# Interface changes in a minibinder against a TerB family protein

The target is a TerB family tellurite resistance protein from Gammaproteobacteria, or possibly one domain of it. Its site is largely helical, with hydrophobic side chains bordered by charged ones.

Target sequence: MLSRIRDFIAASLAPGEAPAHSAHGRHLAAAALLIEVARADYRHDPREQVTMREMLHRCFGLSHEELDTLLALAEAEAHEATSSYAFTRVINEEFTDAEKSALLRSMWQVAYADGDVDRYEEHLIRKIAALIYVPHSEFIRTKLEAGAAAQRS

Starting binder, 74 residues: SDLERAGAIAEEKVAEVVRLVREGRISKLEGLYLAIVFPFKEVELRKAFERGDDEEVERLVREMREDIRKMAAQ

This is the structural model for those sequences.
């Protein structure tokens, strides 16, 4: 169980504050999801981990300590062959199906922004879709819609 | 509906992010991070619309604009 990441996020917020209801909490939760989904790739290429860490620090004010803690917890999860549900639990409890589909659509639209989706981007979006229980048919539909929209521009 | 209004605001912000990625002003990874963060604000926008809390709607839209600005200021 990945309660350690959830406990860390909760300890980083005001007492009783839900992650979805503060800007810092939302940034922590999104960072945790991105790191958890991509953690296998970080073990293979440490330079990509440094790049992501610096982006999250620079753009969203996540401290180096917070990021180091999240990265260490995700690494421990990879070695234990477990998965984290802390961030996806919030999505699964708070989002409508339409909002989950909009999340995937937005990710696809960004991925298609330069005309092509690479293997890493598709893998990330697929892992997120599985964790938030979006049906495969909807995953395909949102991809096709975003790809078609990118071609019409 | 309140879902449609919240969705329209989020779609507008995502379109801005896509434009910035296309123009090379932010990376695709940076754009994907914003695409993950914005749905949380969309949910809060829906709740604020349901309550008629116009001040909260304005605050959330301002936060989304600031998120984009900070990412693009690099």
């Amino acid at each position: 169980m990945l309660s350690r990441i959830r406990d860390f996020i909760a300890a980083s917020l005001a007492p009783g504050e839900a992650p979805a209801h503060s800007a810092h909490g939302r940034h922590l939760a999104a960072a945790a999801l991105l790191i958890e989904v991509a953690r296998a790739d970080y073990r293979h290429d440490p330079r990509e981990q440094v790049t992501m860490r610096e982006m999250l620090h620079r753009c969203f004010g996540l401290s180096h300590e917070e990021l180091d803690t999240l990265l260490a917890l995700a690494e421990a999860e990879a070695h234990e062959a477990t998965s984290s549900y802390a961030f996806t639990r919030v999505i699964n409890e708070e989002f409508t199906d339409a909002e989950k589909s909009a999340l995937l659509r937005s990710m696809w639209q960004v991925a298609y922004a330069d005309g092509d989706v690479d293997r890493y981007e598709e893998h990330l979006i697929r892992k997120i879709a599985a964790l938030i229980y979006v049906p495969h048919s909807e995953f395909i539909r949102t991809k096709l819609e975003a790809g078609a929209a990118a071609q019409r521009s | 509906s309140d879902l449609e209004r919240a969705g329209a605001i989020a779609e507008e912000k995502v379109a801005e992010v896509v434009r910035l990625v296309r123009e090379g002003r932010i990376s695709k990874l940076e754009g994907l991070y914003l695409a993950i963060v914005f749905p949380f604000k969309e949910v809060e926008l829906r709740k604020a619309f349901e309550r008629g809390d116009d001040e909260e709607v304005e605050r959330l839209v301002r936060e989304m604009r600031e998120d984009i600005r900070k990412m693009a200021a690099q």

All structures and outcomes are computed rather than measured, so every effect on binding is a prediction.

The binder's helix 2 supplies most of the starting interface, supported by helices 1 and 3. Each round changes the parent, the best design so far, and only improvements are carried forward.

## Helix 2 and its neighbors

In round 1, the sequence containing E44→F is predicted to bind more loosely than the parent. Binder E44, on helix 2, only grazes target A20 and R26. The phenylalanine rests against R26, but the pose shifts: helix 1 gains contacts around target V110 while helix 2 loses contacts with target M52 and A30. Accommodating the ring may cost more than it adds.

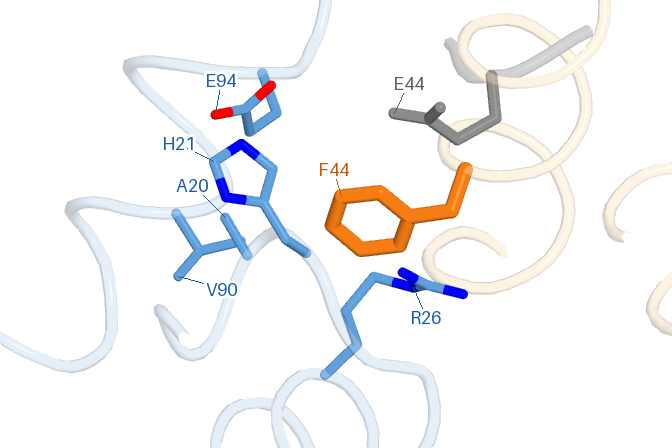
E44→F, with the old side chain in gray, the new one in orange, and target residues including A20, R26 and E94 in blue. These views use one predicted model apiece and draw its polar contacts as dashes; the text counts only contacts that most of the models share.

With R46→N in place in round 2, the modeled binder falls far short of the parent. Binder R46, on helix 2, forms a salt bridge with target E99, which a short, neutral asparagine cannot replace. The variant has no reliable placement on the target, so the cause is uncertain.

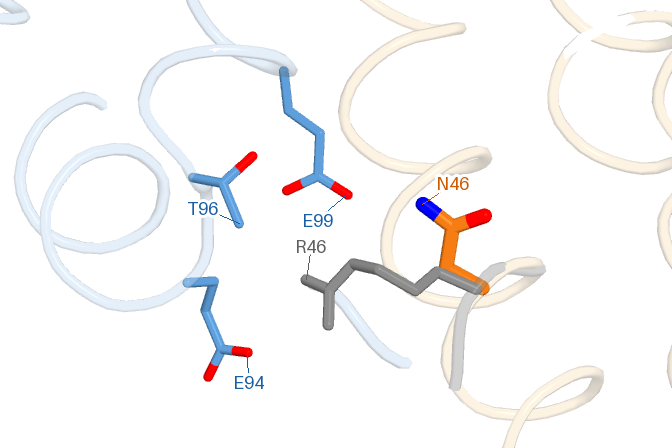
R46→N, overlaid on the parent's pose, with target E94, T96 and E99.

Swapping in R46→M in round 3 is expected to leave a far weaker binder. Methionine retains much of arginine's length without its charge, and again no dependable pose emerges. A long, flexible side chain alone seems insufficient in this parent.

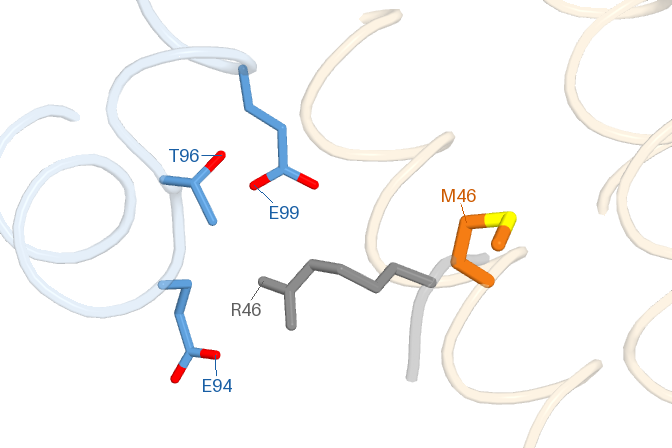
R46→M with target E94, T96 and E99.

With L32→Q in round 4, the binder ranks above the parent in predicted binding, and the change is kept. Binder L32, on helix 2, lies against target M107 and V110. Glutamine preserves both contacts, reaches target L124 and hydrogen bonds to the M107 backbone. The benefit plausibly comes from adding a polar anchor without giving up packing, although binder I36 also gains contact with target I128.

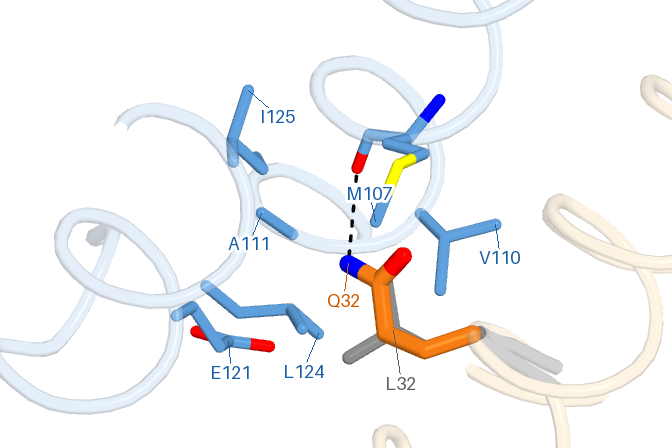
L32→Q with target M107, V110, E121 and L124.

For Y33→F/M71→L in round 5, predicted binding stays about level. Without its hydroxyl, binder residue 33 loses the hydrogen bond to target H27, but the ring stays against target L34, M55 and L56 and picks up M52 and C59. On helix 3, binder L71 retains target M55 and lets go of F60. The gains may offset the losses, though neither change is tested alone.

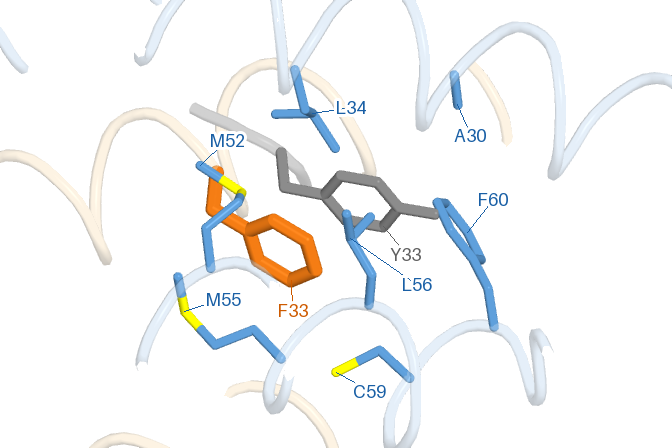
Y33→F with target L34, M52, M55, L56 and C59.

In round 6, the binder with V17→I is a predicted match for the parent. Both side chains at this helix 1 position only brush target V110, so the extra carbon appears to add no useful packing.

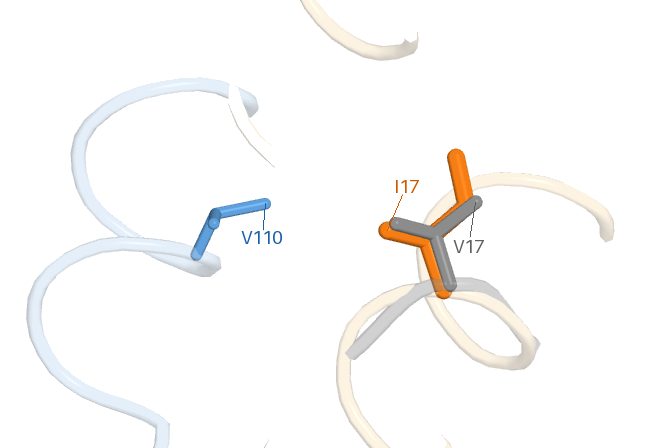
V17→I beside target V110.

## The surface around target R26 and the flanking helices

In round 7, the sequence containing K41→Y is predicted to bind more tightly and becomes the parent. Binder K41, on helix 2, has no consistent target partner, whereas tyrosine lies against target R26. An aromatic face suits arginine's flat charged group, and removing a nearby positive charge may also help. Binder Y33, V37 and F40 gain contacts with target A31, A30 and A29, respectively.

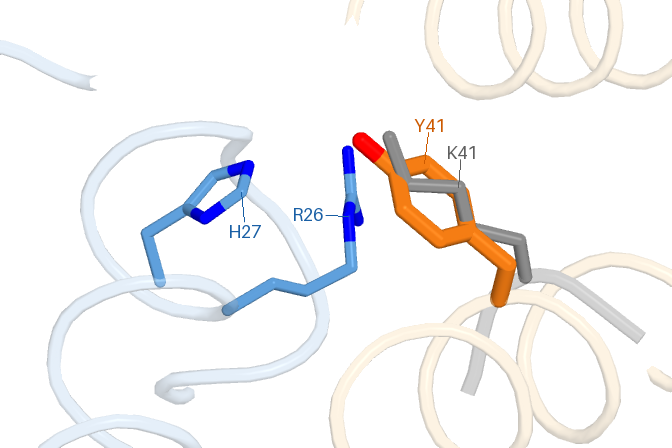
K41→Y with target R26 and H27.

With E44→T in place in round 8, the modeled binder appears to match the parent. Binder E44 now touches target A20 and hydrogen bonds to H21, but sits near the like charge of target E94. Threonine trades these interactions for a hydrogen bond to the A20 backbone, apparently an even exchange.

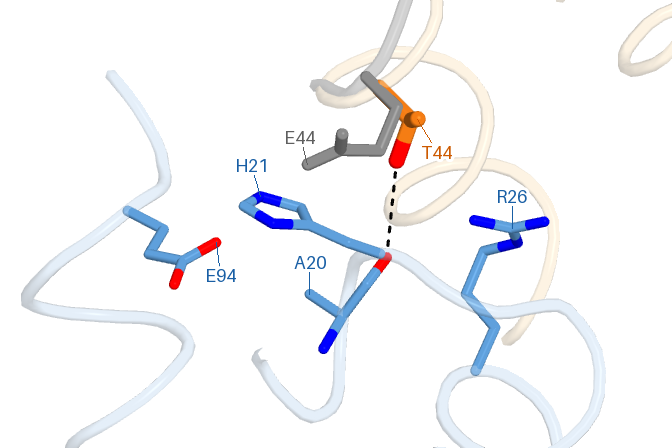
E44→T with target A20, H21, R26 and E94.

Swapping in R59→Q in round 9 is expected to leave an about equally good binder. Binder R59, on helix 3, lies near the positive charge of target R26, while glutamine makes no lasting contact. The repulsion it removes is probably minor.

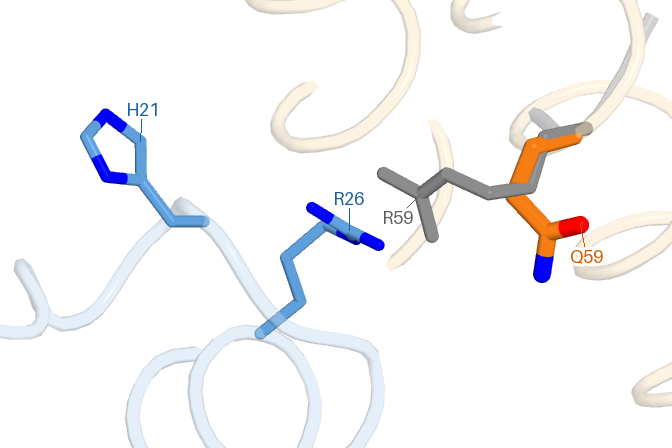
R59→Q with target H21 and R26.

With I36→Y/D67→Q in round 10, the binder ranks far below the parent in predicted binding. Binder I36, on helix 2, fits among target A30, L33, L34, M107 and I128. Tyrosine loses A30 and L33, and binder V37 and F40 also leave A30. On helix 3, binder Q67 preserves the aspartate's hydrogen bond to target H27 and contact with F60. A bulky, polar-tipped ring in the hydrophobic pocket is the likelier cause, but the changes are not separated.

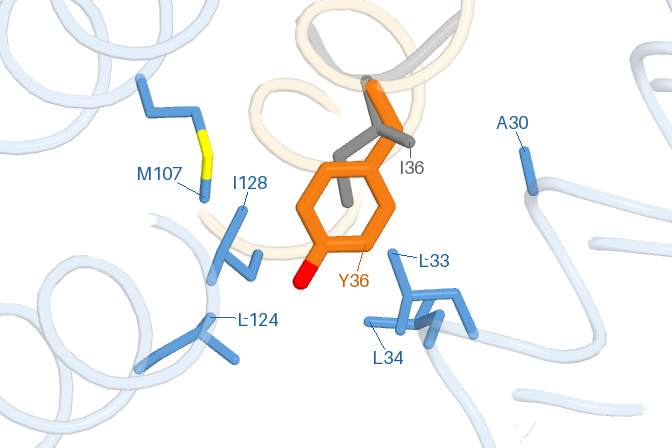
I36→Y with target A30, L33, L34, M107 and I128.

For R22→H in round 11, computed binding is essentially unchanged. Binder R22, on helix 1, skims target A113 and S153, whereas histidine hydrogen bonds to the A113 backbone. Binder E44 meanwhile loses its bond to target H21, which may cancel the gain.

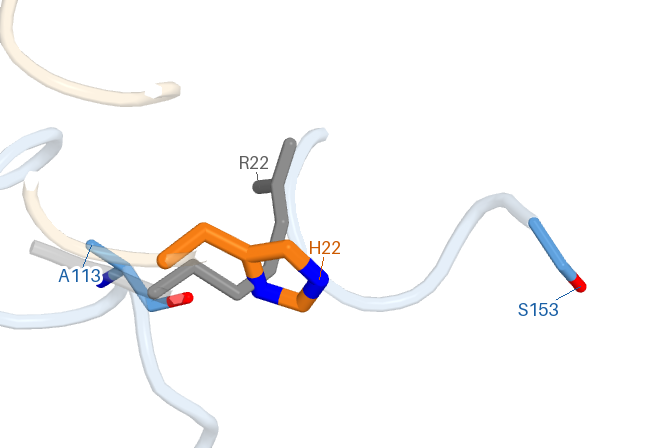
R22→H with target A113 and S153.

In round 12, the binder with Y41→R is predicted to be weaker than the parent. Arginine replaces the ring's packing against target R26 with a like charge, and binder Y33 and V37 lose contacts with target A31 and A30. A new salt bridge from binder E44 to R26 apparently does not compensate. Tyrosine thus outranks both lysine and arginine here, suggesting a preference for a neutral ring over a positive charge.

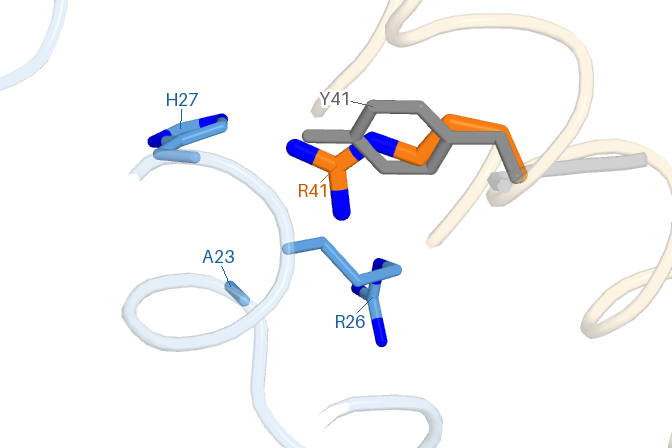
Y41→R with target A23, R26 and H27.

## The target F95 patch and the charged rim

In round 13, the sequence containing P39→A/R46→Y is predicted to bind more tightly, and both changes are carried forward. Binder A39 touches target F95 and L103, as proline does. Binder Y46 has no persistent target contact, giving up arginine's salt bridge to target E99 and hydrogen bond to the E94 backbone. The contacts do not explain the gain. Removing a proline may steady helix 2, but neither change is isolated. The salt bridge is evidently dispensable here, so its loss may not fully explain rounds 2 and 3.

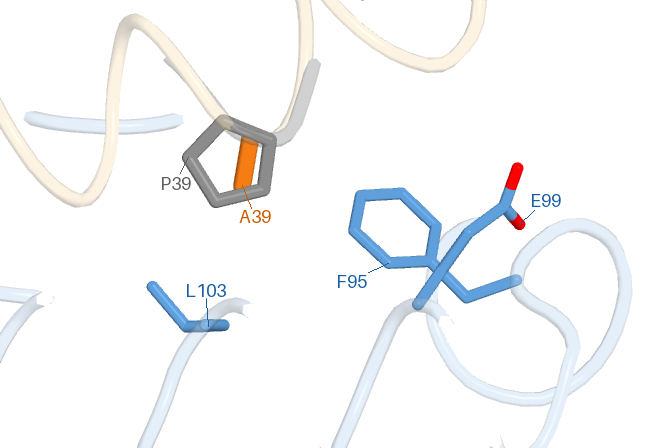
P39→A with target F95, E99 and L103.

With E63→Q in place in round 14, the modeled binder underperforms the parent. Binder E63, on helix 3, forms a salt bridge with target R26, whereas glutamine only grazes A23 and R26. Since the side chains are similar in size, the lost charge is the likely cause, although binder K28 also loses its salt bridge to target E121.

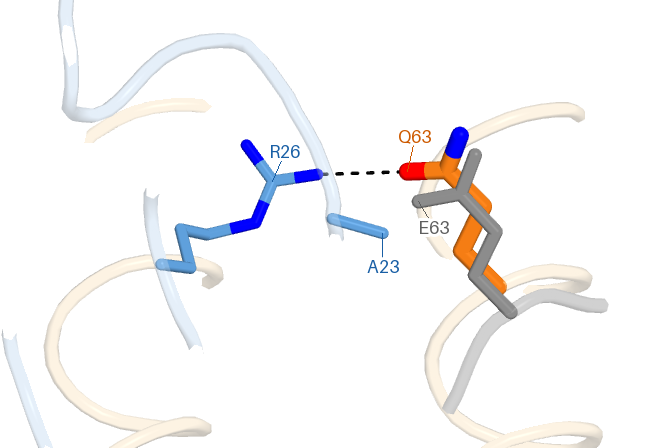
E63→Q with target A23 and R26.

Swapping in G31→F/V43→Y in round 15 is expected to leave a far weaker binder. In the parent's helix 2, G31 lightly touches target V110 and V43 rests on target F95. The variant cannot be placed reliably. Either ring could crowd a position suited to a smaller residue, but their effects cannot be told apart.

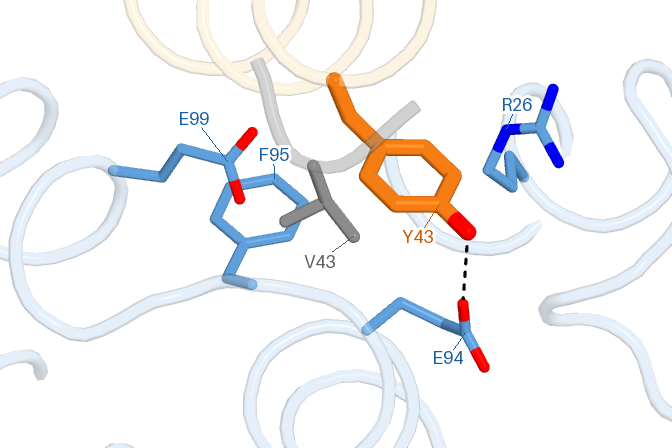
V43→Y with target R26, E94, F95 and E99.

## Contacts near the target's methionines

With L29→Q/Q32→N in round 16, the binder ranks far below the parent in predicted binding. Binder L29, early in helix 2, contacts target L34, E48 and M52, of which glutamine retains only M52. The shorter binder N32 hydrogen bonds to target E121, but loses V110 and the bond to the M107 backbone. Reduced packing and reduced reach may both contribute.

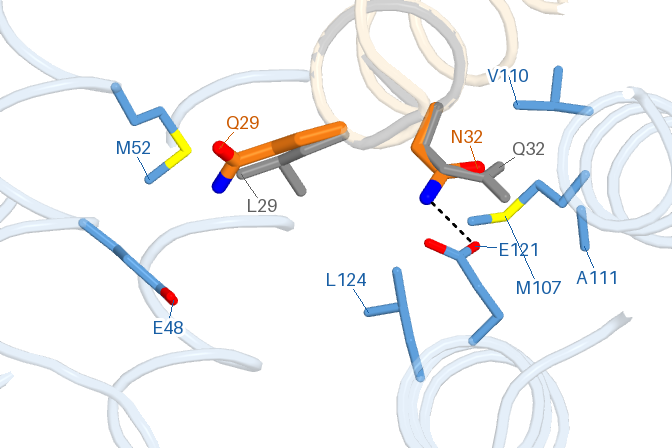
L29→Q/Q32→N with target E48, M52, M107, V110 and E121.

For M71→T in round 17, predicted binding holds roughly steady. Binder M71, on helix 3, touches target M55 and F60, and the smaller threonine keeps only F60. Binder D67 and K70 lose F60, but binder L29 and L34 gain target M55 and F60, respectively, which may make up the difference.

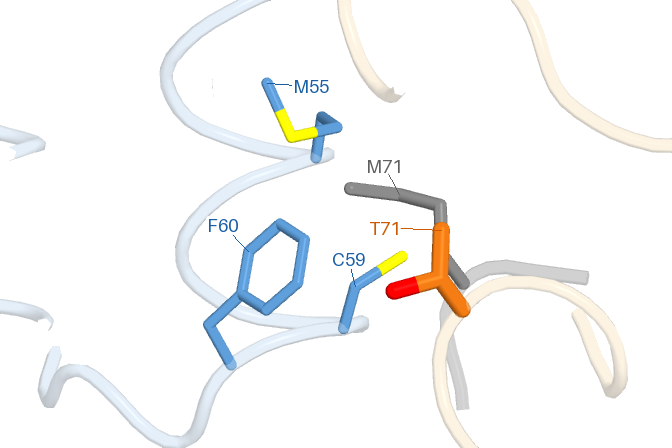
M71→T with target M55, C59 and F60.

## The complete interface

The best design is the parent from round 13. It carries L32→Q/P39→A/K41→Y/R46→Y and ranks far above the start in predicted binding, with a confidently modeled interface.

Final binder: SDLERAGAIAEEKVAEVVRLVREGRISKLEGQYLAIVFAFYEVELYKAFERGDDEEVERLVREMREDIRKMAAQ

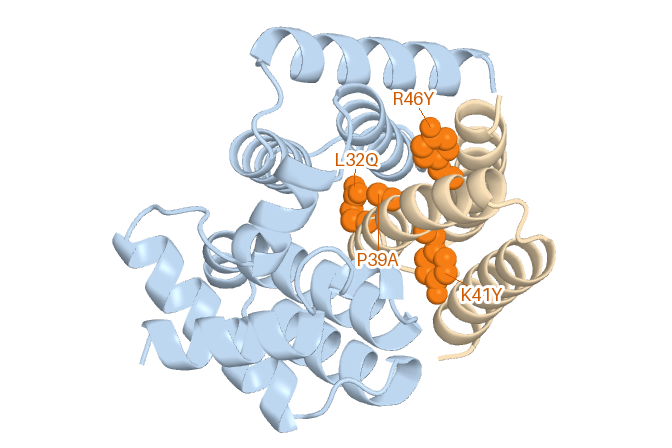
The final complex, with the target in pale blue, the binder in pale orange and side chains that differ from the start as orange spheres.

The predictions favor a largely hydrophobic face on binder helix 2. There, L29, Y33, I36, V37 and F40 cover target A29, A30, L33, L34, M52 and their neighbors, while the compact binder A39 and V43 meet target F95. Alanine at 39 and tyrosine at 46 are supported only as a pair.

Around this core, the models favor glutamine at binder position 32, within reach of the target M107 backbone. Target R26 is best served by tyrosine at binder position 41 and a negative charge at 63. Binder K28 pairs with target D114 and E121, though it is never varied. Binder positions 17, 22, 59 and 71 tolerate the changes tried without gain.

The predictions argue against a positive charge at binder position 41, phenylalanine at 44, neutral glutamine at 63, and asparagine or methionine at 46 in the starting design. On the weaker evidence of paired changes, they also discourage large rings at 31, 36 and 43, and a polar residue at 29 combined with a shorter amide at 32.